Q: What is the starting design, and how does it sit on its target?

A: It is a nanobody against ribonuclease VapC from Spirochaetota. Structures and binding changes alike are computational predictions, not observations.

Target: MKTLYLLDTNIVSEPLKPVPDSRVLERLRRCDGMAAIPSVVWHELLFGVIRLPQGAGQRRLHAYLLEVVAPSLPVLAYDDHAAWVHASFRANLETEGKAQGFADGLIAATALANNLILVTRNTQYFRSIPNLNMENWFEA

Starting nanobody: EVQLVESGGGLVQAGGSLGLSCSASGLTSSIFFMGWYRQAPGKQREFVARIFRNGVTDYADTVKGRFTISRDNAKNTVYLQMNSLKPEDTAVYYCSSLDTNFRQYWGQGTLVTVSS

Predicted structure:
Amino acid sequence: MKTLYLLDTNIVSEPLKPVPDSRVLERLRRCDGMAAIPSVVWHELLFGVIRLPQGAGQRRLHAYLLEVVAPSLPVLAYDDHAAWVHASFRANLETEGKAQGFADGLIAATALANNLILVTRNTQYFRSIPNLNMENWFEA
Amino acid sequence: EVQLVESGGGLVQAGGSLGLSCSASGLTSSIFFMGWYRQAPGKQREFVARIFRNGVTDYADTVKGRFTISRDNAKNTVYLQMNSLKPEDTAVYYCSSLDTNFRQYWGQGTLVTVSS
């Protein structure tokens, strides 16, 4: 199986929702073995767990990350290639007066460096980044 | 093939109690949670209750204090004890599970009718 998709935090969190979006669940199932998450998304997920008070809620979310997410979704590093790609489009956007959120830039750079489709609910936040392929699995 | 089979539905008078069970078979991966959803005629399916692999439970606000979800120690069967039933609890109750590979399964449903 070849990795084709890079998932944003909202996609990874959807199965744990009380009433998950059925379109997202179907796509996660169909894309088994073809999806990854960027290291910055892994950081956001772990931070969300670690900041919770100790107790059943924290244990449930931590178990989800260790038992479901980590075994199913490889974590892709923000490496030196991603950094070159990131610096280039960030500089171009600054000359055009189009500031980009740094964390979103890390995600986009990881997708571009690995030639992956970014899967996000918030495609509007990334539309100024050239050559970035995106999908929103919350849409039909 | 993974199958979830519900049982225990039926007719009960308001204020009464009813127990549902759901058995899973054909599993190829560990179950992360099992739970119950319901759908009344003309309405969208809604969450009722679920129990996670580590024993944590979640309940919809509309059933808290009246419904209890549990499982046996083999962890292939989940139970829903429904007490203080109201006509508004009338629905088809569906068993559902999520496995550790992001696969979600659904049962065929069992009808619960609460008469006044």

Numbering is sequential along each chain, not an antibody scheme. The nanobody's framework and CDR2 meet the target's loop around Pro18, CDR1 and CDR2 lie along the helix carrying Arg60 to Val68, and CDR3 reaches the helix bearing Leu25 and Arg29. Each design is compared with the baseline, the best so far.

Q: What does F33L+F52Y+D99V do?

A: Binder Phe52 rests on target Leu16 and Arg60, while Phe33 grazes target Pro15 and Asp99 grazes Val68. The modelled interface deteriorates sharply. No reliable pose emerges, so no single edit can be blamed.

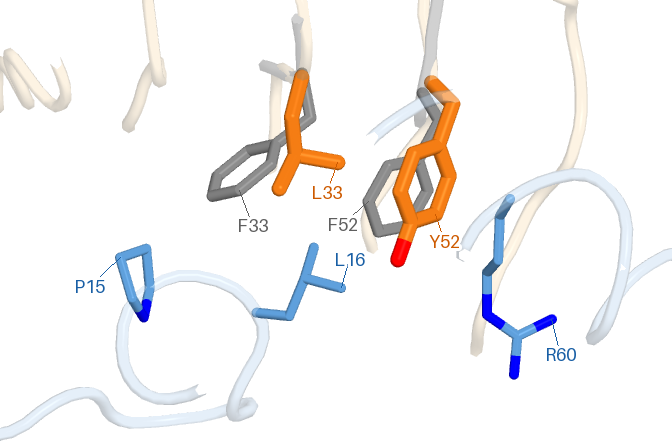
F52Y and F33L near target Pro15, Leu16 and Arg60, with old side chains gray, new ones orange and target residues blue. Each close-up shows one of several predicted models, with close polar atoms joined by dashes; the text follows the consensus of the predictions, so the two can differ.

Q: And R53Y?

A: Binder Arg53 forms a salt bridge with target Glu67. Predicted affinity is lower. Tyrosine lies against Ala63 and Glu67 and hydrogen-bonds to the latter, but this apparently cannot replace the charge pairing.

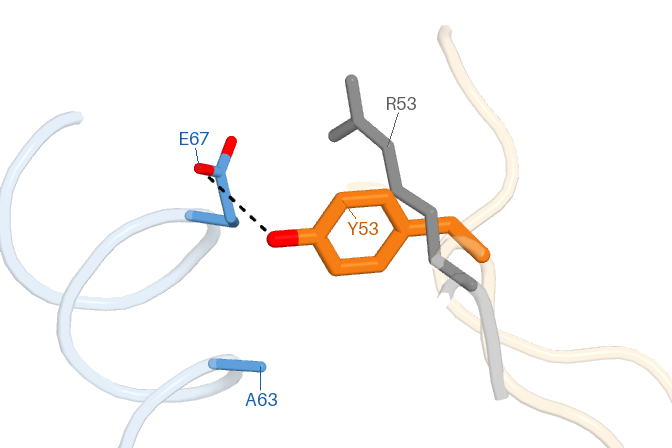
R53Y beside target Ala63 and Glu67.

Q: What about F32Y+T100I+F102Y?

A: Binder Phe32 covers target Ala63, Tyr64 and Val68. Thr100 touches Val68 and makes a backbone hydrogen bond to Ser72, and Phe102 nestles among Pro15, Leu28, Tyr64, Val68, Ser72 and Leu73. The calculation strongly disfavors the design and gives no dependable pose. Added hydroxyls may suit these largely nonpolar surroundings poorly.

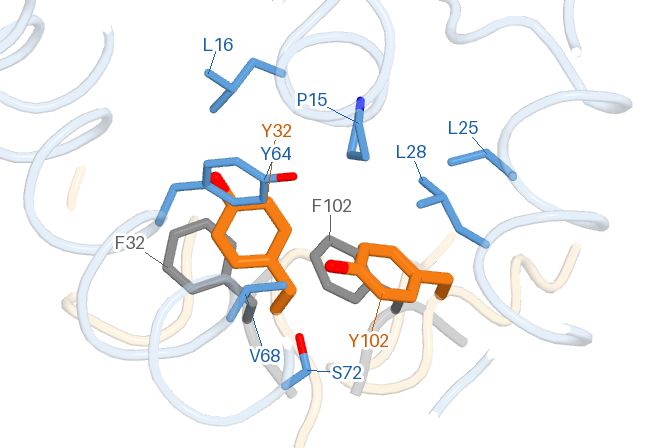
F102Y and F32Y with target residues including Pro15, Leu28, Tyr64 and Val68.

Q: How does T28I+D58E+R103S fare?

A: Binder Thr28 has no steady contact, Asp58 pairs with target Arg60, and Arg103 leans on target Arg29. The modelled interaction gets stronger, making this the baseline. Glu58 keeps the salt bridge, Ile28 stays off the target, and Ser103 only brushes Arg29. Removing a positive charge beside Arg29 may help, as may glutamate's longer reach, but neither is isolated.

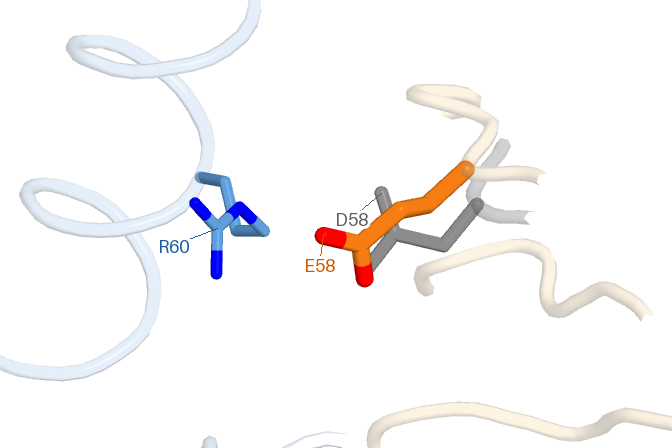
D58E beside target Arg60.

Q: What happens with Q104T?

A: Binder Gln104 lies against target Leu25. The edit is predicted to destabilize the complex. Threonine scarcely reaches the leucine, probably because it is shorter.

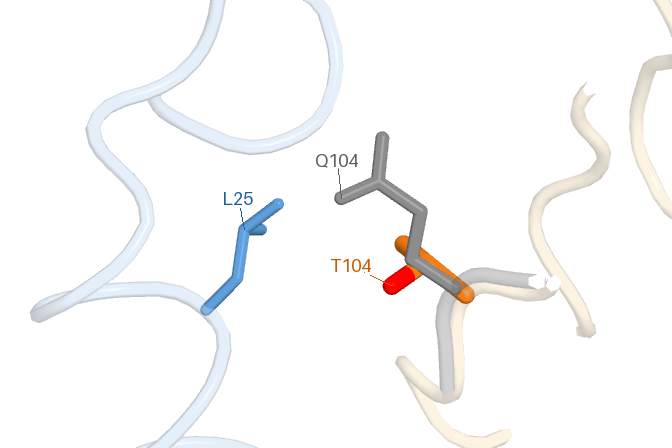
Q104T beside target Leu25.

Q: And F52Y alone?

A: Binder Phe52 sits on target Leu16 and Arg60. Predicted affinity is higher, and the edit joins the baseline. Tyrosine keeps both contacts, while binder Arg50 gains a hydrogen bond to the target's Pro18 backbone, suggesting better seating against the loop. The first design's trouble therefore more likely involves F33L or D99V.

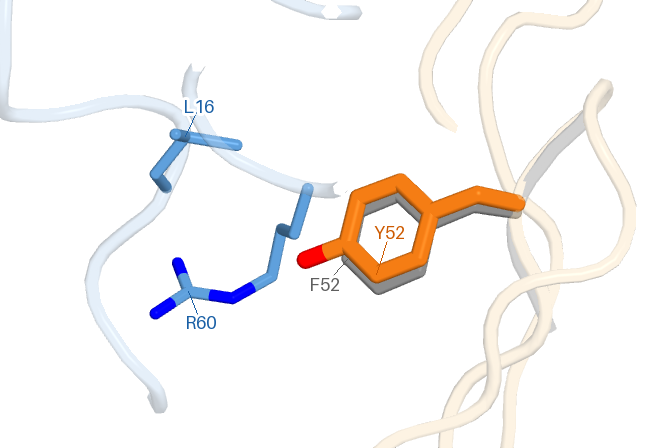
F52Y against target Leu16 and Arg60.

Q: What does Y52R+R53S+F102Y do?

A: Binder Tyr52 contacts target Leu16 and Arg60, Arg53 pairs with Glu67, and Phe102 contacts Pro15, Leu28 and Val68. The modelled interaction gets much weaker, with no trustworthy pose. Possible causes include a positive charge facing Arg60, the removed salt bridge and a hydroxyl among nonpolar residues.

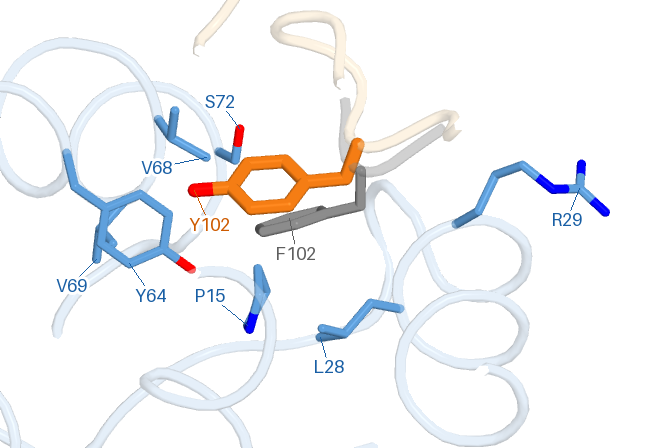
F102Y, laid onto the baseline pose, with target residues including Pro15, Leu28 and Val68.

Q: What about E58T+T100H+N101L?

A: Binder Glu58 pairs with target Arg60, Thr100 holds Val68 and Ser72, and Asn101 skims Arg29. Predicted affinity is far lower. Thr58 only grazes Arg60, His100 grazes Glu67 and Val68, and Leu101 grazes Arg29 and Asp32. Trading a salt bridge and a hydrogen bond for glancing contacts likely explains it.

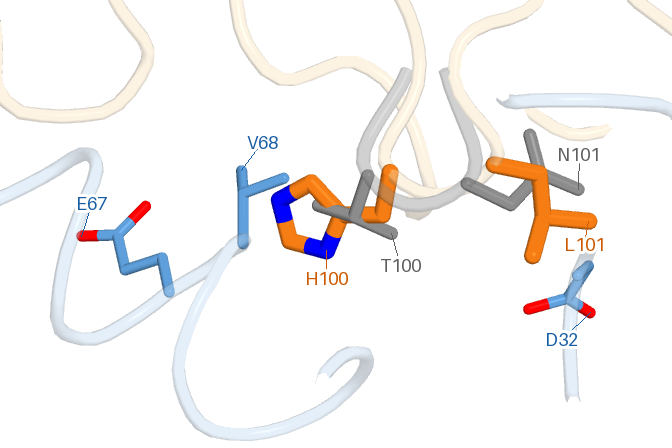
T100H and N101L near target Asp32, Glu67 and Val68.

Q: And R50I?

A: Binder Arg50 hydrogen-bonds to the target backbone at Leu16, Lys17 and Pro18. The calculation heavily disfavors this edit, and the pose becomes uncertain. Isoleucine's side chain cannot donate hydrogen bonds, so the loop presumably loses its anchor.

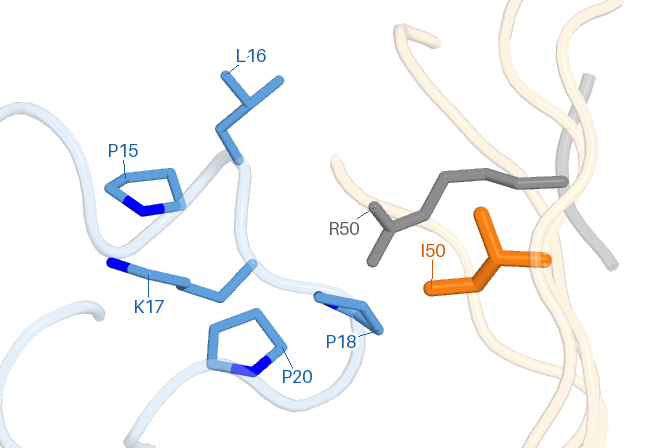
R50I by the target loop, including Leu16, Lys17 and Pro18.

Q: How does F32R+R53N+S103R fare?

A: Binder Phe32 covers target Ala63, Tyr64, Glu67 and Val68, Arg53 pairs with Glu67, and Ser103 brushes Arg29. The modelled interface deteriorates greatly, leaving no credible pose. Charge on a mostly nonpolar patch, a missing salt bridge and repulsion from Arg29 could each contribute.

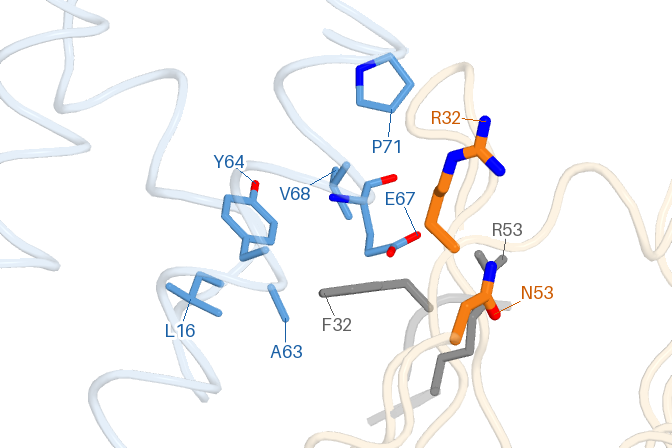
F32R and R53N with target residues including Ala63, Tyr64, Glu67 and Val68.

Q: What happens with F32L+R50K+S103H?

A: Binder Phe32 lies on the target helix around Tyr64, Arg50 grips the loop backbone, and Ser103 is near target Arg29. The edits are predicted to destabilize the complex severely, and no pose is convincing. Lysine keeps the charge but may not reproduce arginine's spread of hydrogen bonds, though the other edits cloud this.

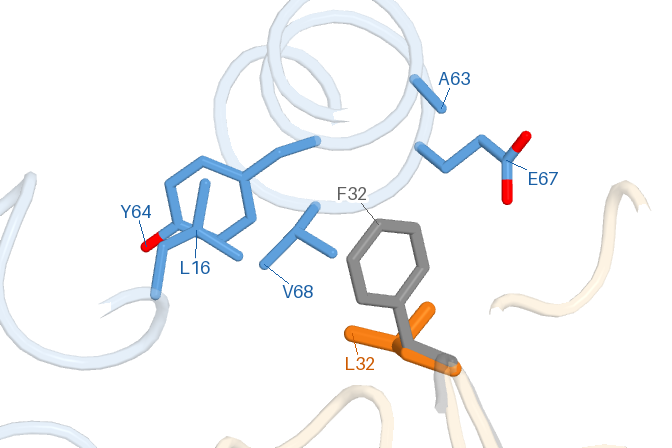
F32L, laid onto the baseline pose, near target Leu16, Ala63, Tyr64, Glu67 and Val68.

Q: And R53T+N54V+F102Q?

A: Binder Arg53 pairs with target Glu67, Asn54 skims Arg59 and Ala63, and Phe102 contacts Pro15, Leu28 and Val68. Predicted affinity is much lower. Thr53 hydrogen-bonds to Glu67, Val54 meets Ala63, and Gln102 touches Leu28 and Val68 and hydrogen-bonds to Ser72. Binder Leu98 gains target Pro15, while Thr100 loses Val68. The new bonds seem poor substitutes for a salt bridge and an aromatic ring.

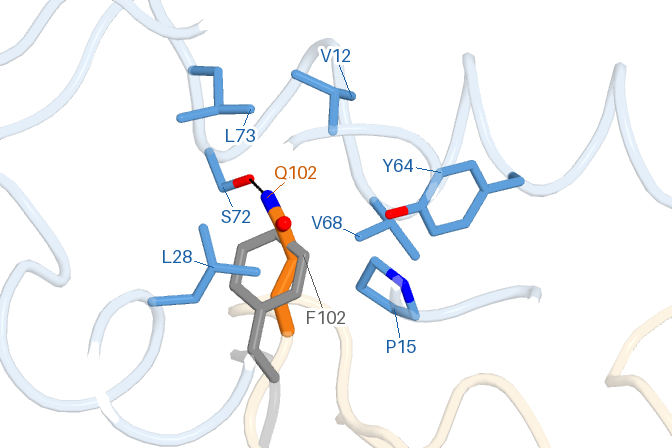
F102Q with target residues including Pro15, Leu28, Val68 and Ser72.

Q: What does F33Y+L98M+D99S do?

A: Binder Phe33 grazes target Pro15 and Leu16, Leu98 rests on Leu25, and Asp99 has no lasting contact. The modelled interface improves, and all three edits enter the baseline. Tyr33 hydrogen-bonds to the Pro15 backbone, Met98 spans Pro15 and Leu25, and Ser99 stays clear. Binder Phe102 also gains target Arg29. The hydroxyl and methionine's flexible reach plausibly help, though their shares are unknown.

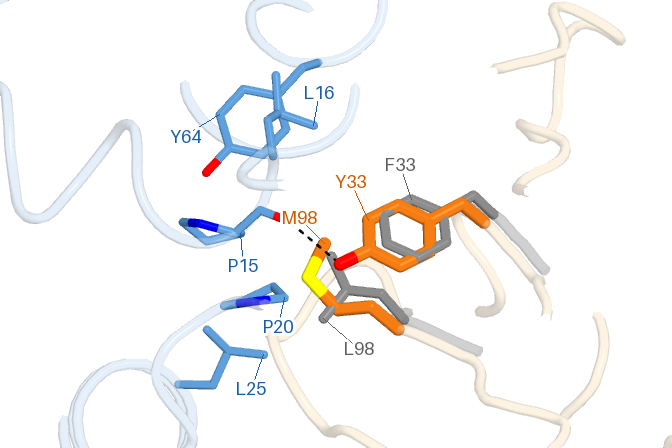
L98M and F33Y with target residues including Pro15, Leu16 and Leu25.

Q: What about Y52R+T100M+Q104H?

A: Binder Tyr52 contacts target Leu16 and Arg60, Thr100 touches Val68, and Gln104 touches Leu25. This design is strongly disfavored by the calculation and lacks a reliable pose. Arginine facing Arg60 is again a suspect, and methionine may crowd Val68.

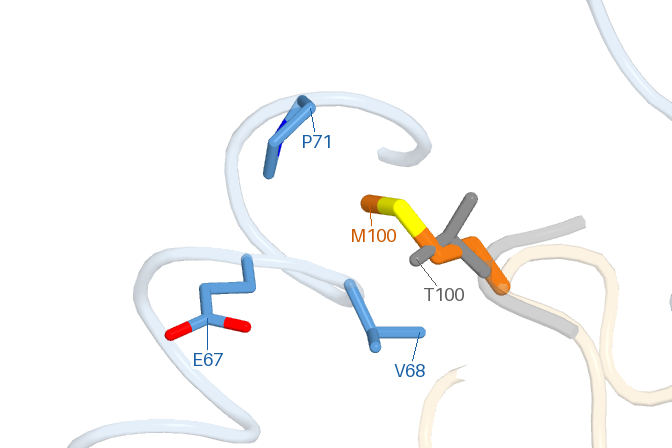
T100M, laid onto the baseline pose, near target Glu67, Val68 and Pro71.

Q: And Y33V+Y52M+V56I?

A: Binder Tyr33 bonds to the target's Pro15 backbone, Tyr52 contacts Leu16 and Arg60, and Val56 meets Ala56 and Arg59. The modelled interaction gets far weaker. Val33 has no steady contact and Met52 keeps only Arg60, though Ile56 adds Arg60. Binder Arg50 loses its Pro18 bond and sits near the like-charged Arg60, Tyr37 loses target Val19, and Phe102 loses Arg29. The two tyrosines may help keep the loop seated.

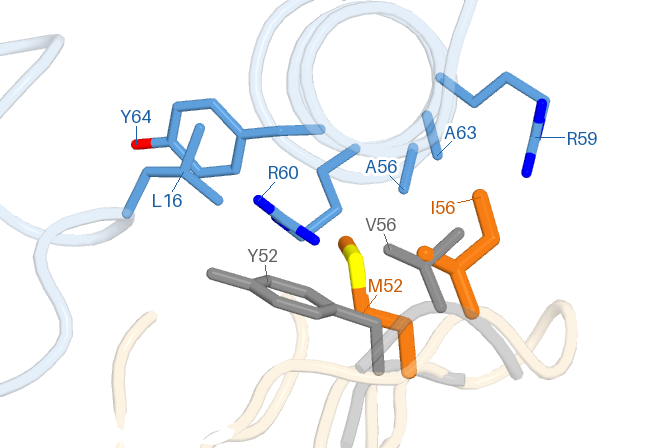
V56I and Y52M with target residues including Leu16, Ala56, Arg59 and Arg60.

Q: How does N54I+T100P+N101Y fare?

A: Binder Asn54 skims target Arg59 and Ala63, Thr100 touches Val68, and Asn101 skims Arg29. The modelled interface deteriorates markedly. Ile54 settles on Arg59 and Ala63, while Pro100 only grazes Glu67, Val68 and Ser72. Tyr101 contacts Asp32, Pro71 and Ser72, hydrogen-bonding to the last two, and Phe102 gains Ser72 and Leu73. However, binder Tyr33, Tyr37 and Arg50 lose their links to Pro15, Val19 and Pro18 respectively. The gains seem to come at the loop's expense.

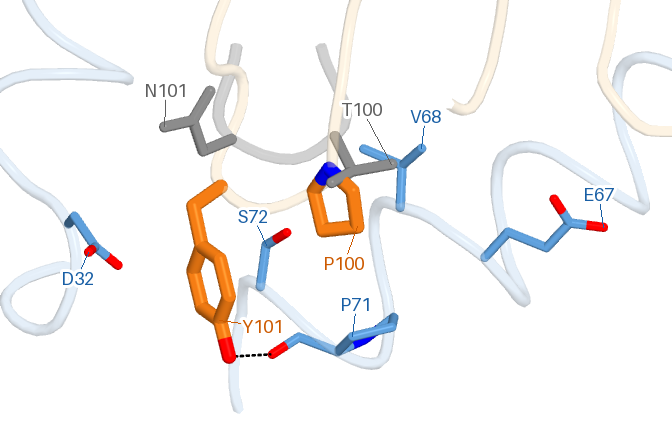
N101Y and T100P near target Asp32, Glu67, Val68, Pro71 and Ser72.

Q: And F32L alone?

A: Binder Phe32 covers target Ala63, Tyr64, Glu67 and Val68. Predicted affinity is lower. Leucine keeps only Tyr64 and Val68, and binder Phe102 loses target Arg29. The broad ring probably covers this helix face better.

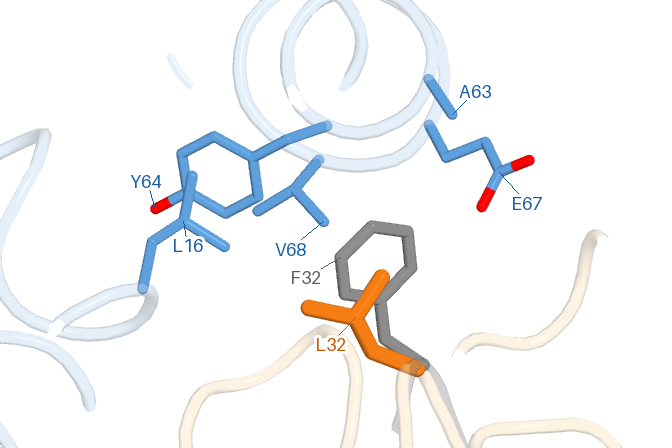
F32L near target Leu16, Ala63, Tyr64, Glu67 and Val68.

Q: Which design is best overall?

A: The one carrying T28I+F33Y+F52Y+D58E+L98M+D99S+R103S. Its predicted affinity is far higher than the start's, and its interface is modelled with confidence.

Final nanobody: EVQLVESGGGLVQAGGSLGLSCSASGLISSIFYMGWYRQAPGKQREFVARIYRNGVTEYADTVKGRFTISRDNAKNTVYLQMNSLKPEDTAVYYCSSMSTNFSQYWGQGTLVTVSS

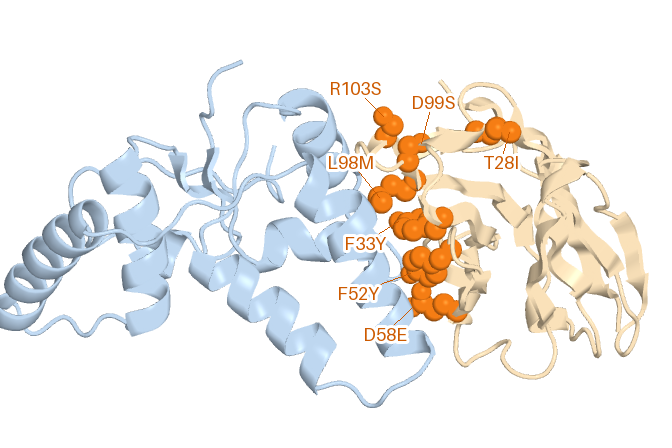
The whole final complex, with the target pale blue, the binder pale orange and side chains differing from the start as orange spheres.

Q: What does this target want from a binder?

A: The predictions favor hydrogen-bond donors facing the target backbone from Pro15 to Pro18, supplied by binder Arg50, Tyr33 and Tyr37, with Phe47 resting on Pro18. Along the target's helix, they favor Tyr52 over Leu16 and Arg60, Phe32 over Tyr64 and Val68, and two charge pairs: binder Arg53 with Glu67, and binder Glu58 with Arg60.

In CDR3, they favor Phe102 among the target's nonpolar residues, compact Thr100 by Val68, Met98 and Gln104 reaching Leu25, and a small neutral residue at 103. Of these, only Gln104 is examined singly.

The calculation disfavors removing Arg50, giving up either salt bridge, or shrinking binder residues 32 and 104. Combined edits also caution against polar groups at 102, arginine facing the target's arginines, and extra contacts gained by loosening the hold on the Pro18 loop.